The starting design was a 120-residue nanobody modelled against a thioredoxin from Rikenellaceae, sitting across helices, strands and loops of the target with all three of its CDRs in contact. The structures are computed, and every gain or loss in binding is a prediction rather than a measurement.

Target sequence: MSDFDGIIHSERLMLVDFYATWCGACKAMDPTLDRVALAMSDMVTIVRIDTSSASSRELVRRYNIVAVPTLMLFFRGECLWRDSGIVSFDRLRSVIRRNRAISRY

Starting nanobody: QVQLQESGGGLVQPGGSLRLSCAASGSISSIYGMGWYRQAPGKQREQVATIYGPDVKFYADSVKGRFTISRDNAKNTVYLQMNSLKPEDTAVYYCNAKRFGGGGGNADSWGQGTQVTVSS

Backbone model:
Amino acid sequence: MSDFDGIIHSERLMLVDFYATWCGACKAMDPTLDRVALAMSDMVTIVRIDTSSASSRELVRRYNIVAVPTLMLFFRGECLWRDSGIVSFDRLRSVIRRNRAISRY
Amino acid sequence: QVQLQESGGGLVQPGGSLRLSCAASGSISSIYGMGWYRQAPGKQREQVATIYGPDVKFYADSVKGRFTISRDNAKNTVYLQMNSLKPEDTAVYYCNAKRFGGGGGNADSWGQGTQVTVSS
């Protein structure tokens, strides 16, 4: 699959981080995202999209990304949850665990 | 830091095949994606193929159906099998590893690049 649609239509939960390299809050999310990846790799796969890249312009418009960071959780192409700004590890873990339980049906 | 060792580039005729390899070493535990970008003369570097997590694969439209990315997790190595090569595939291919956190904000690591030339 050559585009974002293929990624989010995975049979895994996909946590997508829309970020920008100039964004301090996005950098502040790095330790949290690393912790999620280490602790929850069997539940979720993480992908990061650089919103400052020209190649991301269509995605930014499609998903109405007006602030960074914006996190979105996908399963089989459907956005199950989204939030903008800094999100705590405990919040992400709760969201992922709740939606993992639903996605196993 | 992450070190990336690439191999497999070269000169090949149109319709031919090449297989690129990229082995990651160093601080590899935080790598969430690995794959290849390429840059042809006069063009911007473009993403070619990436594996995210265990098995989620991205391919650029221009290579879909012709290129296959795969991973050997035991060796921390990704492979790009390039079939039905065209002159338009001529570029320097860069291995890329995507990491959370590290020095400098942008945590991607890059290989030195390997030349792929498709010419008769």

Residues are numbered sequentially along each chain, not by an antibody scheme. In CDR1, Y32 lay against target strand residues V47 and R48. In CDR2, Y52 met the target's I7 and V47, P54 met R12, V56 met I7 and M14, and F58 covered S2, D3 and I7. In CDR3, F100 sat among target L33, D34, A37, I46 and R48, while framework D61 hydrogen-bonded to target S2. Mutations always refer to the nanobody, and each mutant was built on the best design so far, called the template.

The S29D/Y32G change was predicted to hurt binding, and the mutant could not be placed reliably on the target. S29 had only grazed target L38, whereas Y32 had rested on V47 and R48. Removing that ring seems the likelier cause, although the new negative charge may have contributed.

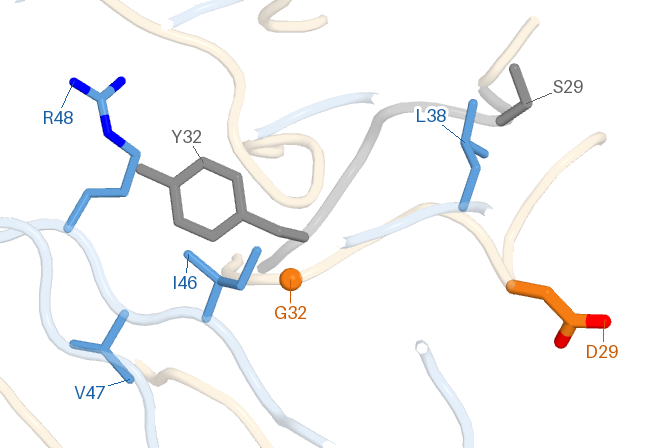
S29D/Y32G near target L38, I46, V47 and R48, with old side chains in gray, new ones in orange and target residues in blue. Throughout, dashed lines are the polar contacts of just the one model drawn; the discussion ignores those that don't recur across predictions.

F100A likely made a poorer binder than the template, with no dependable pose. The phenylalanine had bridged target helix residues L33, D34 and A37 and strand residues I46 and R48. A methyl group cannot span that space, so the loss probably reflects nonpolar surface left uncovered.

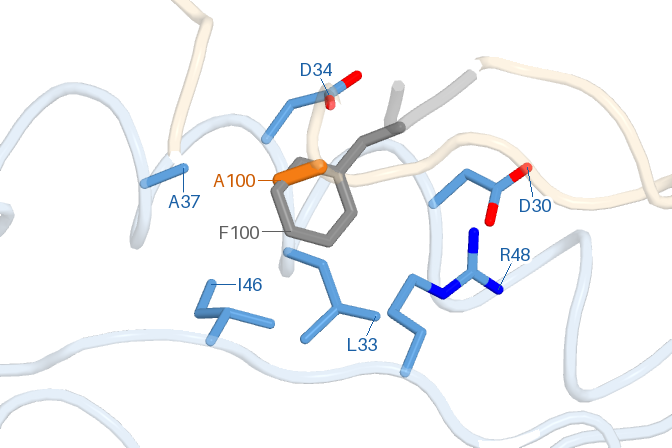
F100A among target D30, L33, D34, A37, I46 and R48.

For G101V, the prediction was weakened binding and an uncertain position on the target. G101 had made only slight contact with target D30. Valine is branched and allows fewer backbone angles than glycine, so it may have crowded the site or reshaped CDR3.

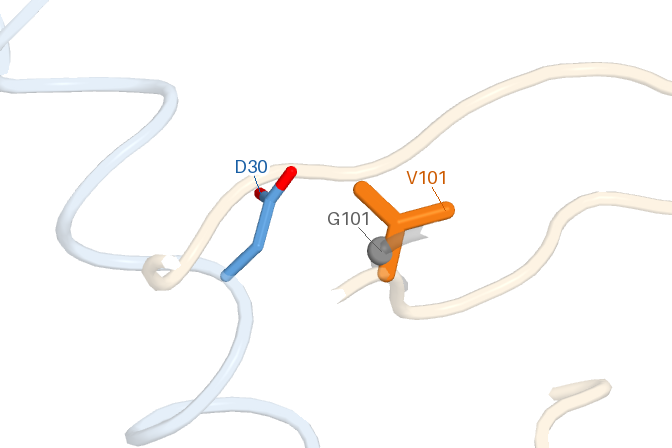
G101V beside target D30, laid onto the template's pose.

Bearing S29V/G101H, the nanobody was expected to bind less strongly, and no clear pose emerged. The original residues had just brushed target L38 and D30, respectively. A second setback involving position 101 fitted a need for glycine there, though S29V could share the blame.

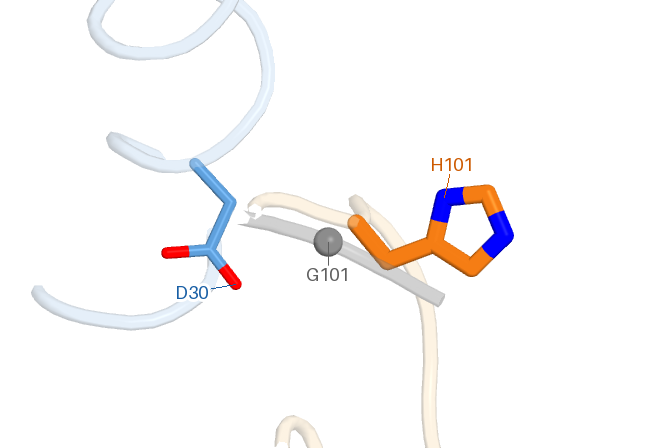
G101H beside target D30.

The Y32F change hurt predicted binding and left the pose in doubt. Phenylalanine keeps the ring that had lain on target V47 and R48 and lacks only the hydroxyl. No hydrogen bond had been seen for that group, so the contacts do not explain the loss.

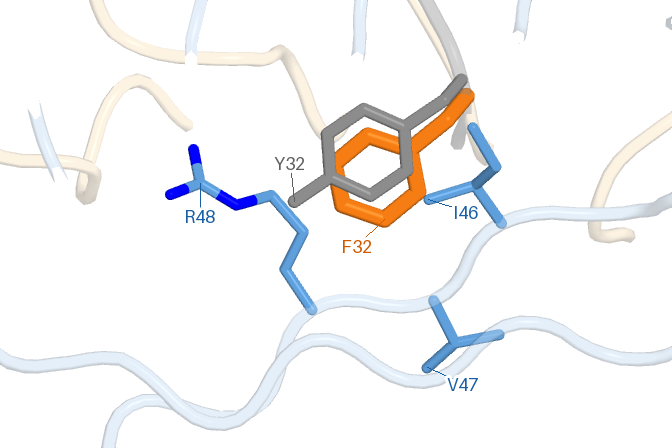
Y32F against target I46, V47 and R48.

Y52I/V56Y likely gave a poorer binder, one without a settled placement. Y52 had contacted target I7 and V47, and V56 had contacted I7 and M14. Shrinking one side chain while enlarging its neighbour may have spoiled their shared fit on this hydrophobic patch.

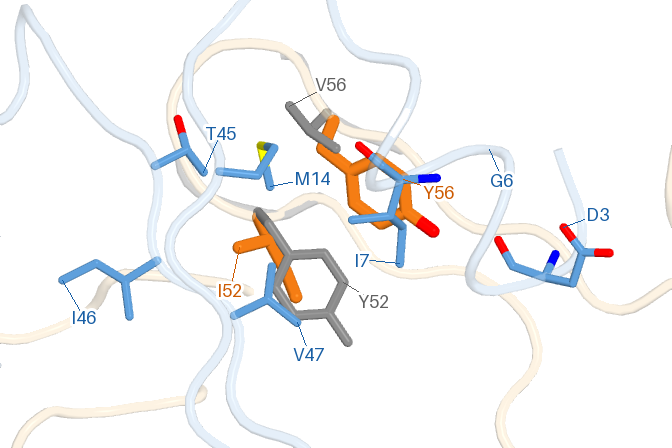
Y52I/V56Y near target I7, M14 and V47, laid onto the template's pose.

With K57V, computed binding was essentially unchanged. The lysine had no lasting contact with the target, and valine only skimmed D3 and I7, suggesting a peripheral position. The mutation was not kept, so the starting design remained the template.

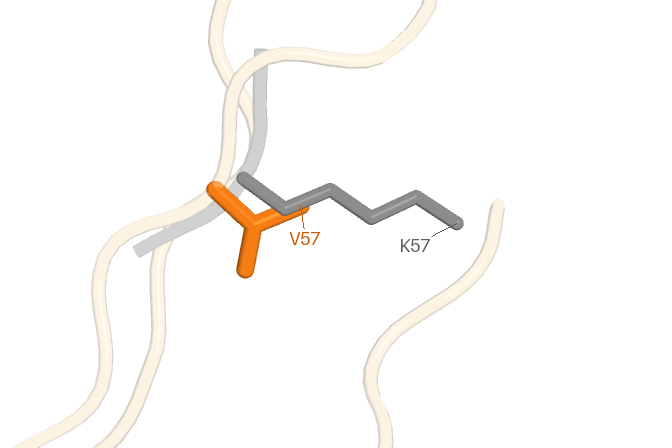
K57V, with no target residue close enough to be drawn.

Carrying Y32W/P54R, the nanobody was predicted to bind far more strongly. W32 kept the contacts with target V47 and R48, offering them a broader ring. Where proline had leaned on target R12, R54 lay against S41 and hydrogen-bonded to it, though its positive charge sat close to that of R12. Two unmutated residues also found partners: binder S30 hydrogen-bonded to target D34, and binder D55 formed a salt bridge with R12. The gain cannot be divided between the two mutations, and both entered the template.

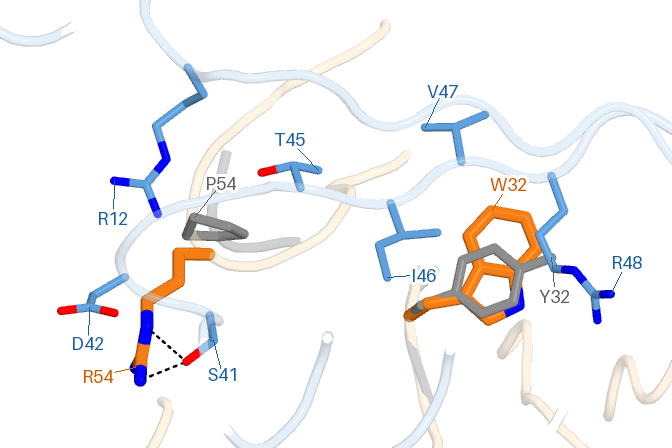
Y32W/P54R with target R12, S41, D42, V47 and R48.

The F58N/F100W change was predicted to hurt binding badly, leaving no trustworthy pose. F58 had been lying on target S2 and D3, and F100 between the helix bearing L33 and the strand bearing I46. Tryptophan may be too large for that space, but the asparagine's effect was not separated out.

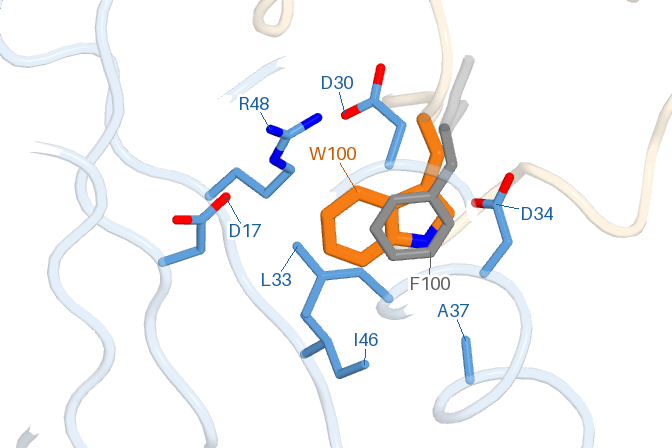
F100W among target L33, D34, A37, I46 and R48.

F58A likely made a much better binder than the template. Alanine gave up the ring's contacts with target S2 and D3 and settled against I7. The binder's framework Q47 gained hydrogen bonds to target S2, including its backbone, and R54 no longer sat close to the like charge of target R12. The ring had perhaps obstructed a closer fit at the target's polar N-terminus. F58A was carried forward.

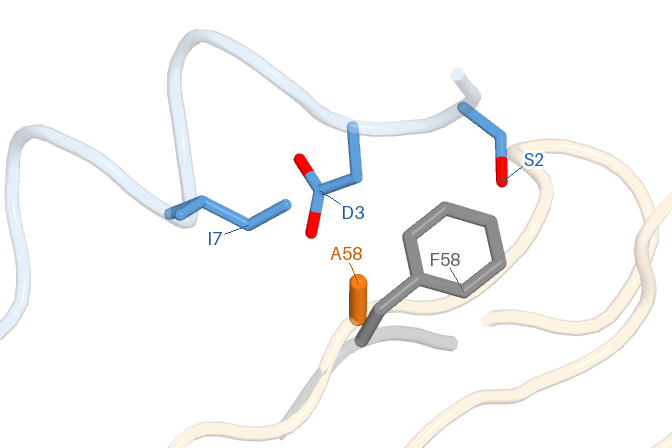
F58A near target S2, D3 and I7.

For D55Y/G105S, the call was sharply weakened binding, with the pose unresolved. Tyrosine cannot supply the negative charge that had paired D55 with target R12, a plausible cause. G105 had only light contact with target Y19 and R48, but serine may also have restricted the loop.

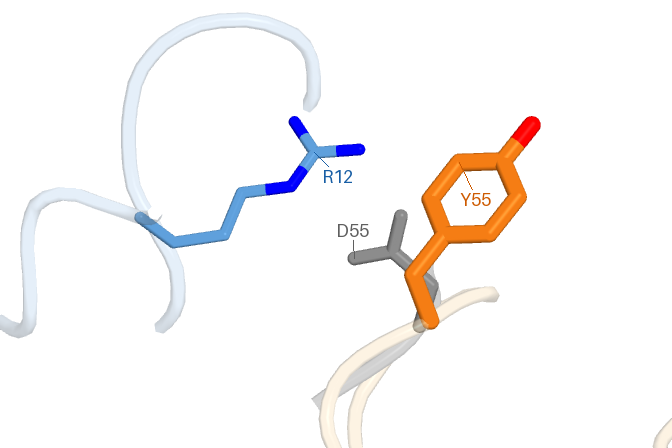
D55Y beside target R12, laid onto the template's pose.

Bearing W32Q/G105I, the nanobody was expected to bind much less strongly and had no reliable placement. Glutamine lacks the flat surface that W32 had presented to target V47 and R48, while isoleucine added bulk where glycine had skirted Y19 and R48. Either could account for the drop.

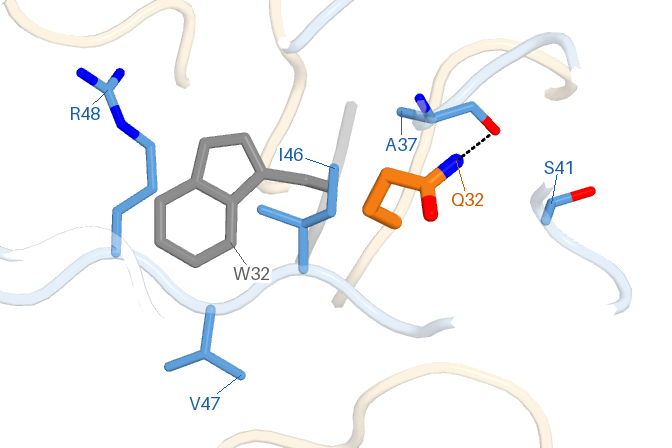
W32Q near target I46, V47 and R48.

The D55V/F100Y change greatly hurt predicted binding, and no convincing pose was found. Valine removed the charge facing target R12. Tyrosine brought a hydroxyl into the largely nonpolar site around target L33, A37 and I46, where it might lack a partner, though this pairing cannot show whether tyrosine alone would be tolerated.

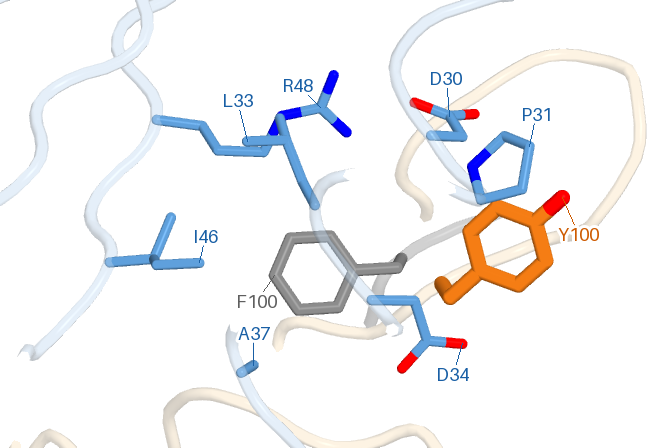
F100Y among target L33, D34, A37, I46 and R48, laid onto the template's pose.

D55L/G103A likely produced a far poorer binder, whose position on the target was unclear. Leucine resembles aspartate in shape but cannot form its salt bridge to target R12. G103 had hydrogen-bonded through its backbone to target D30, and even an added methyl might disturb that geometry.

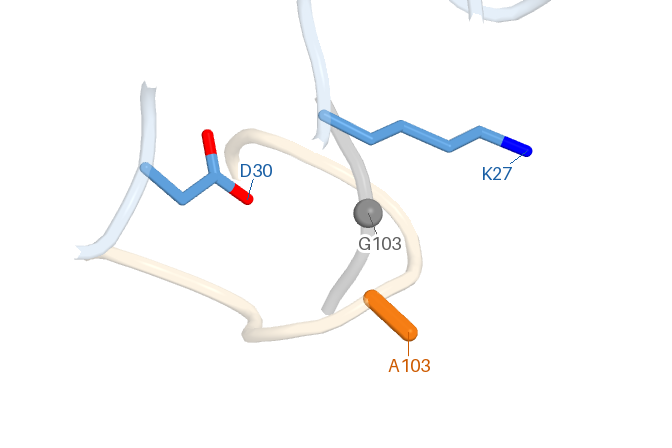
G103A near target K27 and D30, laid onto the template's pose.

With G104N/A107L, computed binding improved. N104 preserved the backbone hydrogen bond that glycine had made to target D30, and neither alanine nor leucine at 107 touched the target consistently, so the contacts leave the gain unexplained. Asparagine adopts glycine-like backbone angles more readily than most residues, which may be why it was accommodated. Both mutations joined the template.

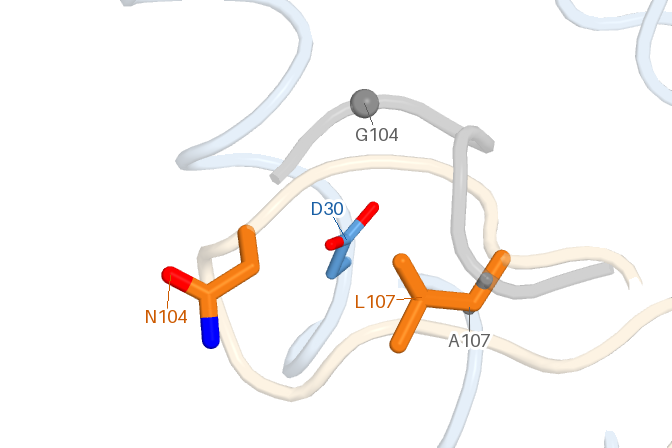
G104N/A107L near target D30, with the previous binder laid onto the new pose.

Carrying W32M/V56Q, the nanobody was predicted to bind far less strongly, with no well-defined pose. Methionine is hydrophobic but cannot reproduce the rigid face that W32 had laid on target V47 and R48. V56 had by then nestled among target I7, S10, R12, M14 and T45, where a longer, polar glutamine probably fitted poorly.

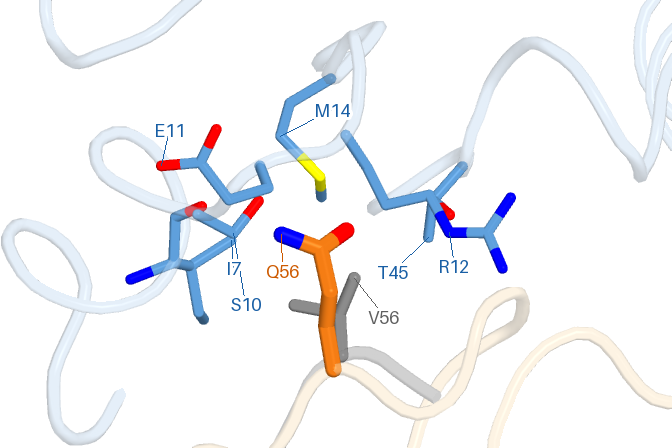
V56Q among target I7, S10, R12, M14 and T45, laid onto the template's pose.

The Y52M/D55W change was expected to hurt binding severely, and the placement became uncertain. It took away both the ring resting on target M1, I7 and V47 and the carboxylate paired with R12. Either loss, or the tryptophan's bulk, could have been responsible.

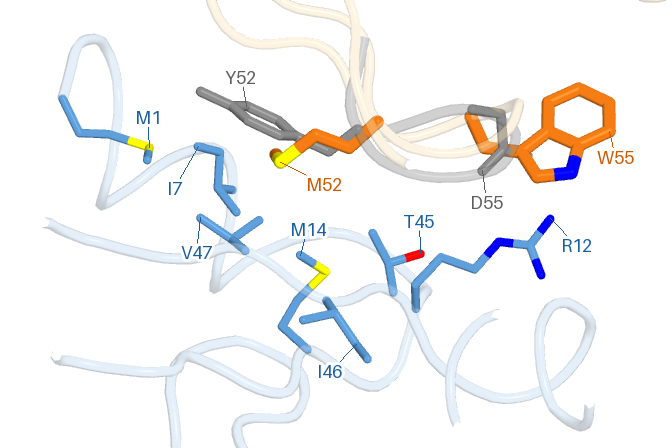
Y52M/D55W near target M1, I7, R12 and V47, laid onto the template's pose.

D55V/G105T likely made a much poorer binder, again without a secure pose. Valine could not sustain the salt bridge to target R12, and branched threonine may have strained the backbone through which G105 had come to hydrogen-bond to target D30. Every replacement of D55 accompanied a large predicted loss, but always alongside another mutation, so its importance remains an inference.

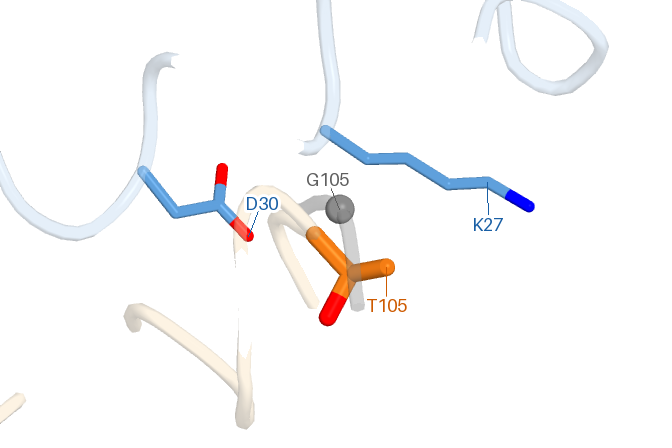
G105T near target K27 and D30, laid onto the template's pose.

The best design overall combined Y32W/P54R/F58A/G104N/A107L. It was predicted to bind far better than the starting nanobody, and its interface was modelled with confidence.

Final nanobody: QVQLQESGGGLVQPGGSLRLSCAASGSISSIWGMGWYRQAPGKQREQVATIYGRDVKAYADSVKGRFTISRDNAKNTVYLQMNSLKPEDTAVYYCNAKRFGGGNGNLDSWGQGTQVTVSS

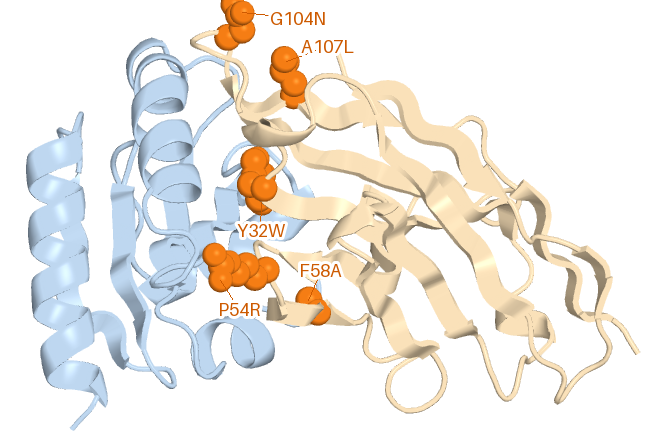
The final complex, with the target in pale blue, the nanobody in pale orange and side chains that differ from the start as orange spheres.

The predictions favor a hydrophobic core on this target: phenylalanine at binder position 100 among target L33, A37 and I46, tryptophan at 32 over V47 and R48, and tyrosine at 52 with a compact valine at 56 around I7. Position 58 did best with a small alanine, which appeared to let the framework approach the target's N-terminus.

Around that core, the models favor complementary polar groups. Binder D55 paired with target R12, R54 with S41, S30 with D34, Q47 with S2, K64 with D3, and N106 with Y19. CDR3 engaged target D30 through the backbones of G101, G103, N104 and G105, which argues for keeping glycine at 101, 103 and 105. The changes to avoid, by these predictions, are shrinking the rings at 32 or 100, replacing Y32 with phenylalanine and adding bulk at 101. With less certainty, because they were tried only in pairs, the same goes for removing the charge at 55, losing the ring at 52 and enlarging 56, 100, 103 or 105.